Fitting a minibinder to a nuclease-like protein

How does a small protein grip a surface where oily and charged groups sit side by side? This site on a nuclease-like protein from Bosea sp. 124 mixes leucine, valine and alanine with arginine and aspartate, so a binder has to accommodate both kinds of chemistry.

The target sequence is MVERVVAHLPVLQENIALAPPFQIINGQSFSNAELSMRLAAISGPERDAVCVADNGDLWACGLAARATLSNLIQTTALNCDAVAGPRRHVEGSCRLPDKASLAARLVALGFARPAQPGHFEVELTEARRHRRGLWNGDWTVRAASPSFVAGQTLPSQASVP

The starting binder, 63 residues with three helices, is MKKIFKKIEKLFKGFDDELGKSFLKSYKKIYENFKYPDEQFEKDFLEAAKYHVKLYKKYKRKR

This is the structural model for those sequences.
Amino acid sequence: MVERVVAHLPVLQENIALAPPFQIINGQSFSNAELSMRLAAISGPERDAVCVADNGDLWACGLAARATLSNLIQTTALNCDAVAGPRRHVEGSCRLPDKASLAARLVALGFARPAQPGHFEVELTEARRHRRGLWNGDWTVRAASPSFVAGQTLPSQASVP
Amino acid sequence: MKKIFKKIEKLFKGFDDELGKSFLKSYKKIYENFKYPDEQFEKDFLEAAKYHVKLYKKYKRKR
């Protein structure tokens, strides 16, 4: 059996048009009938995450992030660049009709943060300064148990850099 | 919309402290601001509320 070396290399596809209806998976990923998109270069809360606000209130920040993404894209055609992964899962960047980066918009709203330094710095600064989204509480994801609180955050929630 | 929120309120029934009230308030705010609810979102919304109730009960017992 001959393995295809090309199938192991990621292939960037540009200017992919994605259209609703979308299934919103969490605040950083969504799918339609053709593929599942994970937005590159950002991280954010898992779907079921709970956060602590500045005033000590608990809030369902994972659902808020999911709703925020839905509100931005559910009636909108997107233009995306993506790298294919297994089972029609792709990772990429998408642009809204006004040409703005979808990921940058999420960072500006405080529902995502850059995965690496140098990306979305203007948007991150704005979100922090105005205490938007998860920055209301300084990106504090609540631990589920006292032993966890004493030693570590949950791995998925601890993805907050 | 109103039916799913009543199910969530039922899950928080008896949770009258500040923590329980803040969870319920956050679910109300999210749902009121959500433009495009569908069947899958409402299912996930309820599932997340059940998870948060479990967290709340663990917190209360530790007191």

Every structure and binding effect here is a computed estimate, and none is a measurement. Each round makes replacements in the best design so far, the incumbent, and only improvements are carried forward.

Round 1. True or false: F23V with Y36A boosts affinity for the target? Result: false; predicted affinity goes down. In the starting binder, F23 on helix 2 rests against target V50 and L58, while loop residue Y36 covers target N71, Q74 and T75. The variant cannot be placed reliably. Both replacements remove a large ring, and either could be responsible.

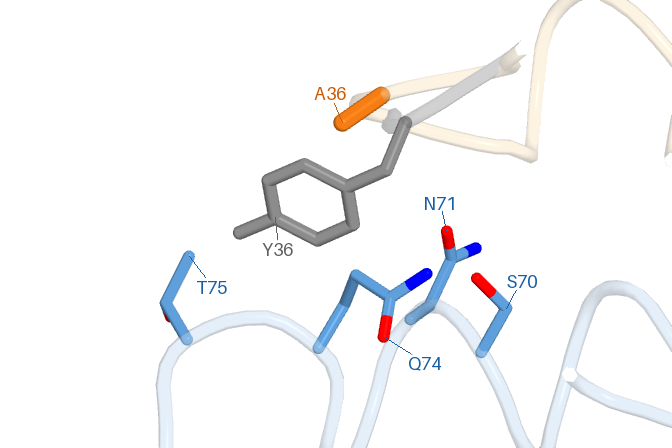
Y36A laid onto the earlier pose near target S70, N71, Q74 and T75, with the old side chain gray, the new one orange and target residues blue. Only one of the repeated predictions is pictured each time, with dashes for its possible hydrogen bonds; a bond that most other predictions lack is treated as absent in the text.

Round 2. Does S26V with F41Y raise binding? Result: it doesn't; it lowers predicted binding. Binder S26 lies against target W59 and hydrogen-bonds to the A60 backbone, while F41 on helix 3 meets target R66. No dependable pose emerges, but valine lacks serine's hydroxyl, which may account for some of the loss.

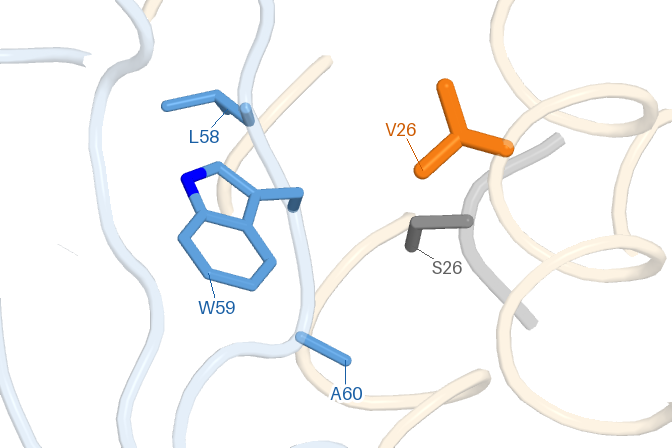
S26V beside target L58, W59 and A60.

Round 3. How is binding affected by A48L with K58E? Result: positively, in the prediction, and this becomes the incumbent. On helix 3, A48 touches only target L63, whereas leucine also reaches target D48. Binder position 58 makes no lasting contact either way. Better filling at 48 is the likelier cause, even though binder S22 loses a hydrogen bond and H52 some packing.

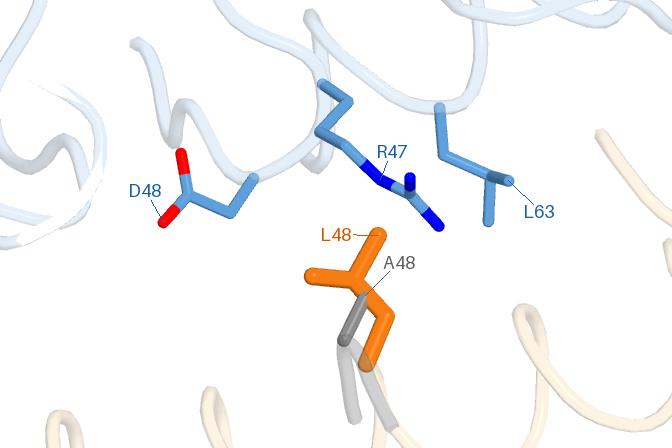
A48L beside target R47, D48 and L63.

Round 4. Does F34H with F45L undermine what the incumbent does well? Result: yes, predicted binding falls sharply. Loop residue F34 lies against target A67 and S70, and the more polar histidine keeps only A67. Binder position 45 touches target L63 before and after. These modest contact changes do not explain so large a drop.

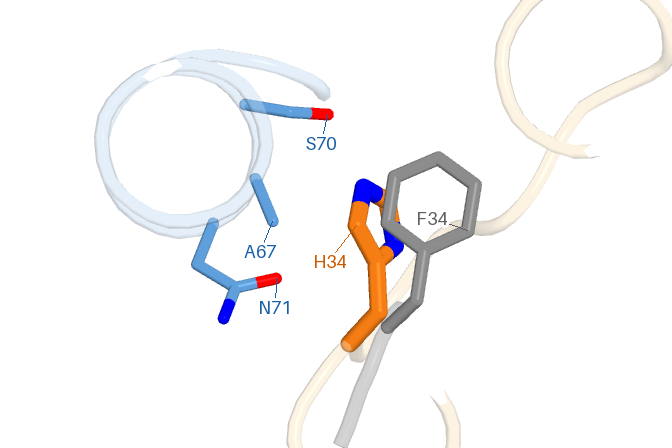
F34H beside target A67, S70 and N71.

Round 5. Is binding better after L19K with Y36N, or not? Result: not; it is predicted to be worse. Binder Y36 spreads over target S70, N71, Q74 and T75, where the shorter asparagine only grazes the surface. Lysine at 19 still meets target L58, but brings a charge near that oily side chain. Either change could hurt.

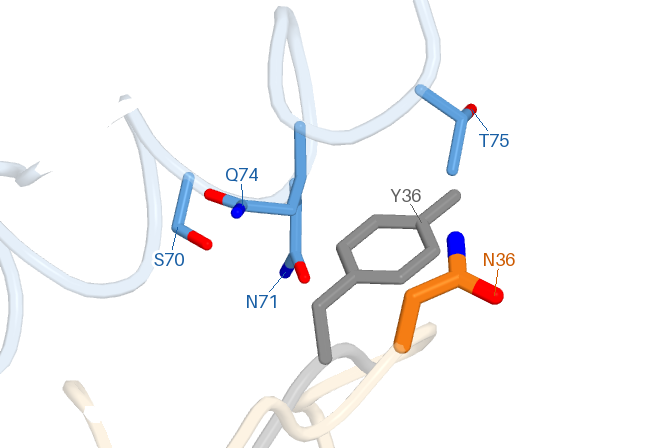
Y36N beside target S70, N71, Q74 and T75.

Round 6. True or false: I8V boosts affinity? Result: false; predicted affinity stays about level, and I8 remains. Neither side chain at this helix 1 position holds a contact with the target, which may be why trimming a carbon matters little.

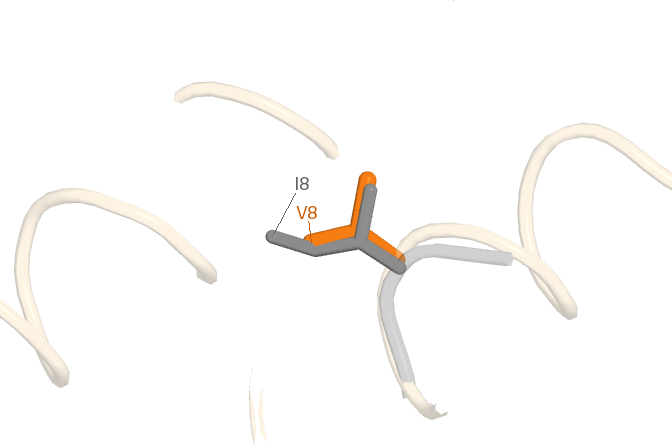
I8V, with no target residue near enough to draw.

Round 7. Does Y27F with N33V raise binding? Result: it doesn't; modelled binding drops a long way. On helix 2, F27 gains contact with target A60 and L63, and V33 keeps the backbone hydrogen bond to target N71. The binder shifts position, but the contacts offer no clear reason for the loss.

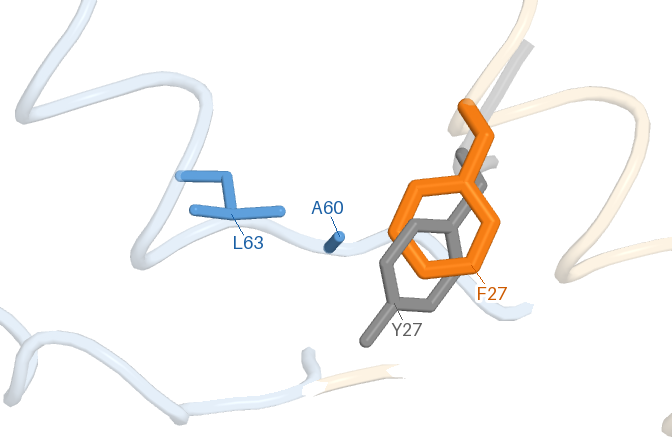
Y27F near target A60 and L63, with the old binder laid onto the new pose.

Round 8. How is binding affected by D44F? Result: positively; predicted binding improves, giving a new incumbent. D44 on helix 3 forms salt bridges with target R47 and R66. Phenylalanine instead lies against both arginines and target L63, while the binder resettles and its F23 leaves target L58. Arginine offers a hydrocarbon stem and a flat charged tip, so a ring may gain more here than a salt bridge that competes with water.

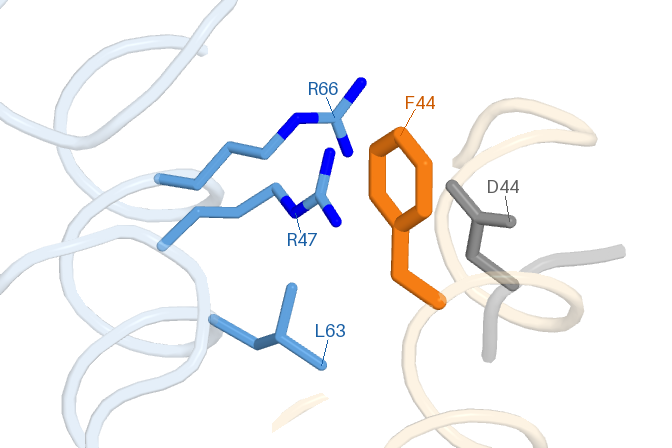
D44F beside target R47, L63 and R66.

Round 9. Does L48K with K62F undermine the incumbent? Result: yes, severely, according to the prediction. Binder L48 now nestles against target D48, V50 and A60, while K62 has no regular partner on the target. The variant finds no trustworthy pose. A charge in that largely nonpolar spot is the likely problem, despite the nearby aspartate.

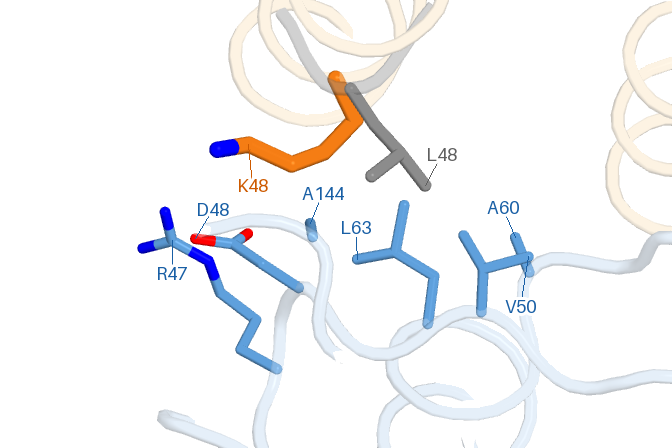
L48K laid onto the earlier pose near target D48, V50, A60 and L63.

Round 10. Is binding better after F23L with F34V, or not? Result: better, as modelled, and both replacements are kept. Binder F23 has drifted out of steady contact, but leucine reaches target V50, L58 and W59. Valine at 34 only brushes target A67 and N71. The pose moves, restoring the hydrogen bond from binder S22 to the target L58 backbone while breaking salt bridges to target D57 and R66. A closer fit along helix 2 plausibly outweighs the losses.

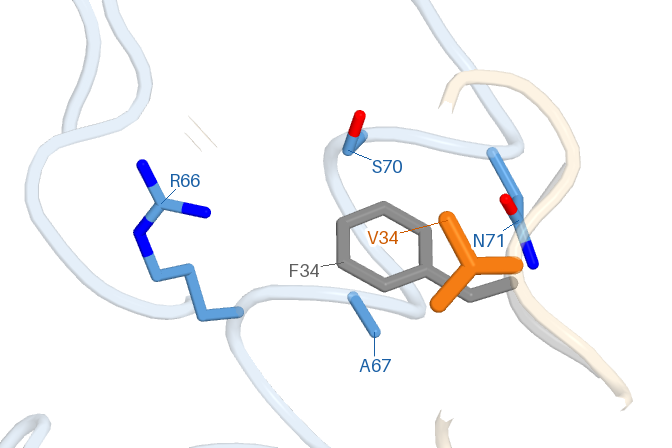
F34V beside target R66, A67, S70 and N71.

Round 11. True or false: F41Y with Y51H boosts affinity? Result: false; computed affinity goes down. The binder's ring at 41 trades target L63 for R66, and histidine at 51 scarcely reaches target D48, where tyrosine sits snugly. Both changes may weaken the packing of helix 3.

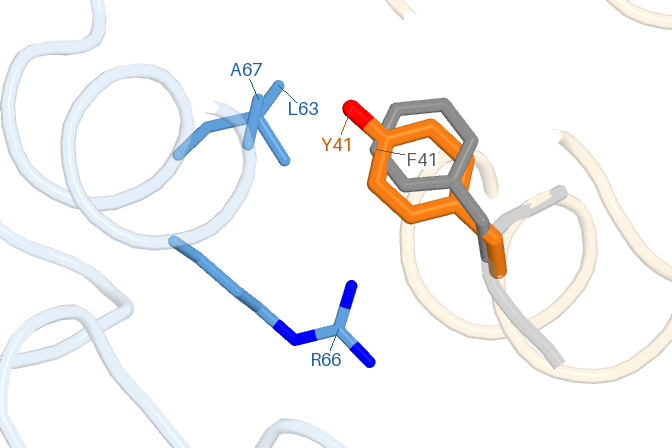
F41Y beside target L63, R66 and A67.

Round 12. Does L24K with R63Q raise binding? Result: it does in the prediction, and both join the incumbent. Neither binder position has a steady target contact before or after. Elsewhere, a hydrogen bond to target Q23 and some packing against target F148 disappear, so the contacts leave this gain unexplained.

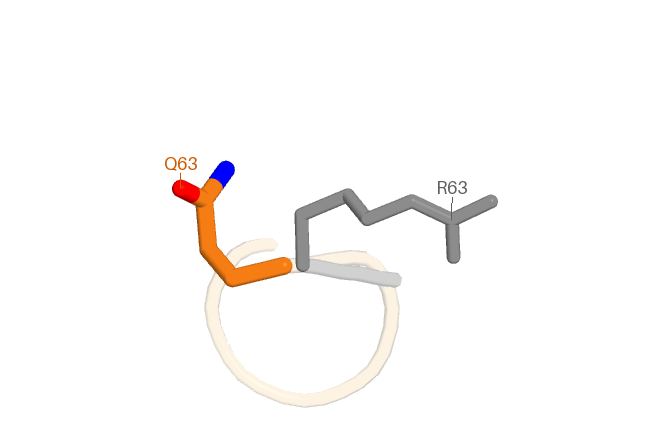
R63Q, with the old binder laid onto the new pose and no target residue near enough to draw.

Round 13. How is binding affected by Y51L? Result: negatively, with a large predicted loss. Y51 on helix 3 rests against target D48 and F148, whereas leucine loses F148 and hardly reaches D48. This lone replacement suggests that tyrosine's reach and flat ring supply something that oiliness alone cannot.

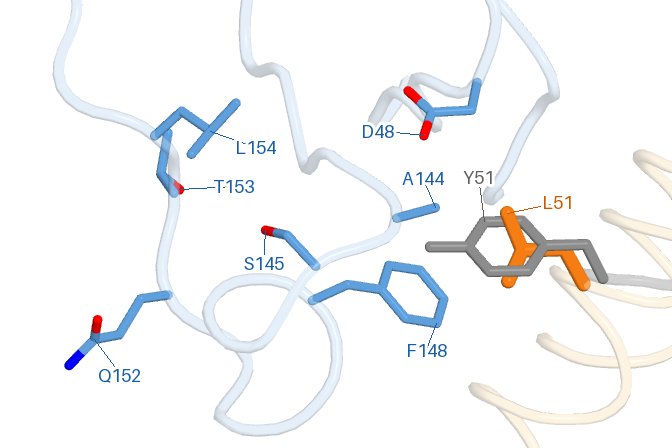
Y51L with target residues including D48, A144 and F148.

Round 14. Does Y27V with L55R undermine the incumbent? Result: yes, expected binding is far weaker. Binder Y27 now covers target A60 and L63, which valine only skims. Arginine at 55 adds a hydrogen bond to target S145, while binder F41 slips from target L63 to R66. Uncovering L63 may be the main cost, though the replacements are not tested separately.

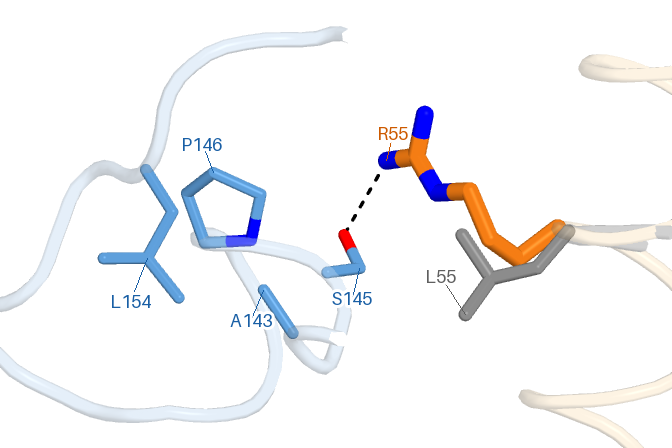
L55R beside target A143, S145, P146 and L154.

Round 15. Is binding better after F44D, or not? Result: not; predicted binding is worse. Aspartate recovers the salt bridges to target R47 and R66 but gives up target L63. This reversal of round 8 supports the same preference for a ring in a later design.

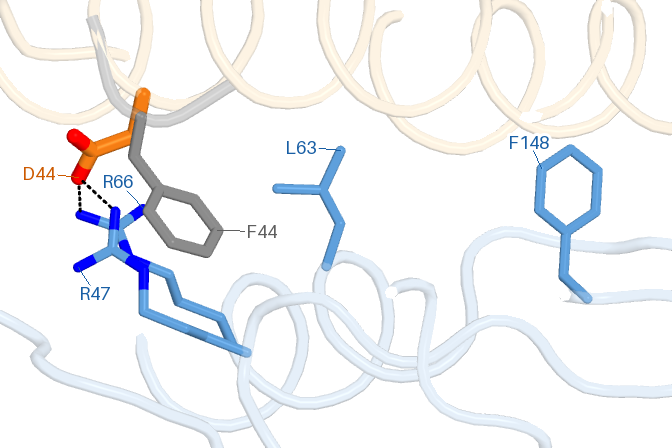
F44D beside target R47, L63, R66 and F148.

Round 16. True or false: L19I with H52N boosts affinity? Result: false; predicted affinity falls steeply. Binder L19 leans on target D57 and L58, while H52 touches target V50 and hydrogen-bonds to the D48 backbone. The variant's placement is uncertain. Isoleucine branches earlier and asparagine is shorter, so either could spoil the fit.

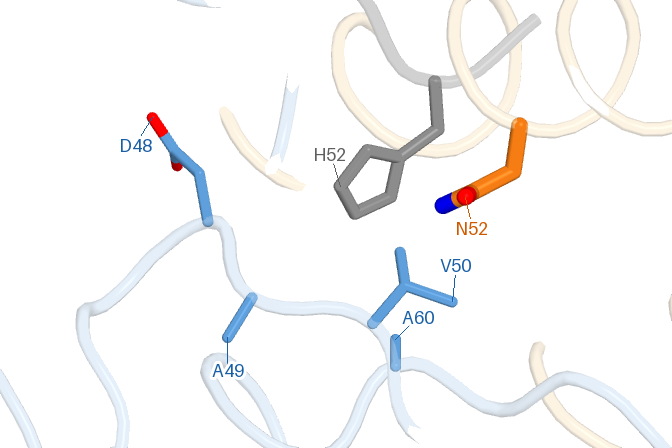
H52N beside target D48, A49, V50 and A60.

Round 17. Does S22H with K54L raise binding? Result: it doesn't; computed binding is much lower. Binder S22 sits against target D57 and hydrogen-bonds to the L58 backbone, while K54 has no lasting contact. No reliable pose is found, perhaps because histidine is too bulky so close to the target strand.

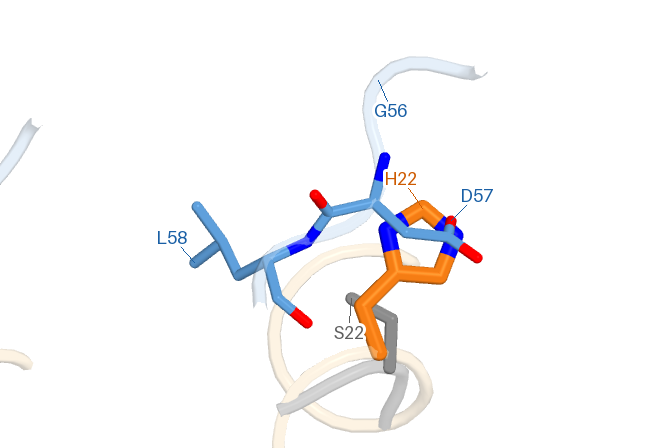
S22H laid onto the earlier pose near target G56, D57 and L58.

Round 18. How is binding affected by V34L? Result: it isn't, really; the prediction is about level, and V34 stays. Leucine makes firmer contact with target A67, but extra packing from this loop position apparently adds little.

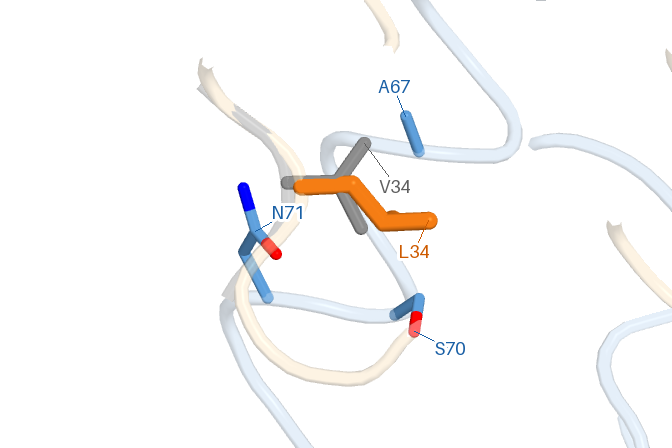
V34L beside target A67, S70 and N71.

The best design comes from round 12 and carries F23L, L24K, F34V, D44F, A48L, K58E and R63Q. It is predicted to bind far better than the start, with a confidently modelled interface.

Its sequence is MKKIFKKIEKLFKGFDDELGKSLKKSYKKIYENVKYPDEQFEKFFLELAKYHVKLYKEYKRKQ

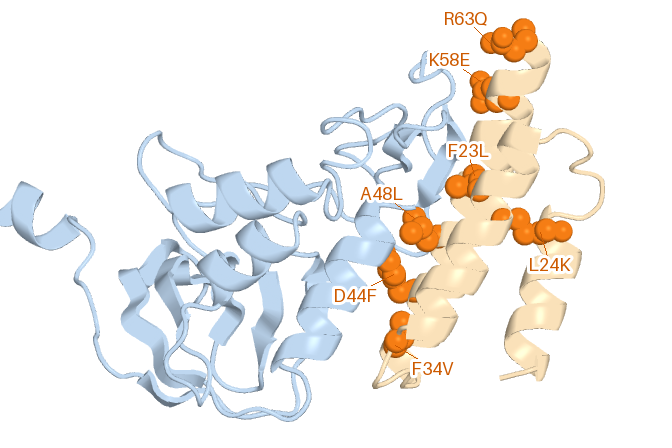
The final complex, with the target pale blue, the binder pale orange and side chains that differ from the start as orange spheres.

The predictions favor a binder whose second and third helices cover target V50, L58, A60 and L63 with nonpolar side chains. The firmest evidence is for phenylalanine at binder position 44, against target R47, L63 and R66, and tyrosine at 51, against target D48 and F148. Paired replacements also point to leucines at binder positions 23 and 48, and to keeping L19, Y27, Y36 and F41. Binder S22, S26 and H52 supply hydrogen bonds to the target backbone, while valine and leucine serve about equally at 34.

The predictions disfavor aspartate at 44, despite its salt bridges, and leucine at 51. Less certainly, since these changes come in pairs, they argue against lysine at 48, bulk at 22, losing the hydroxyl at 26 and shrinking the tyrosines at 27 and 36.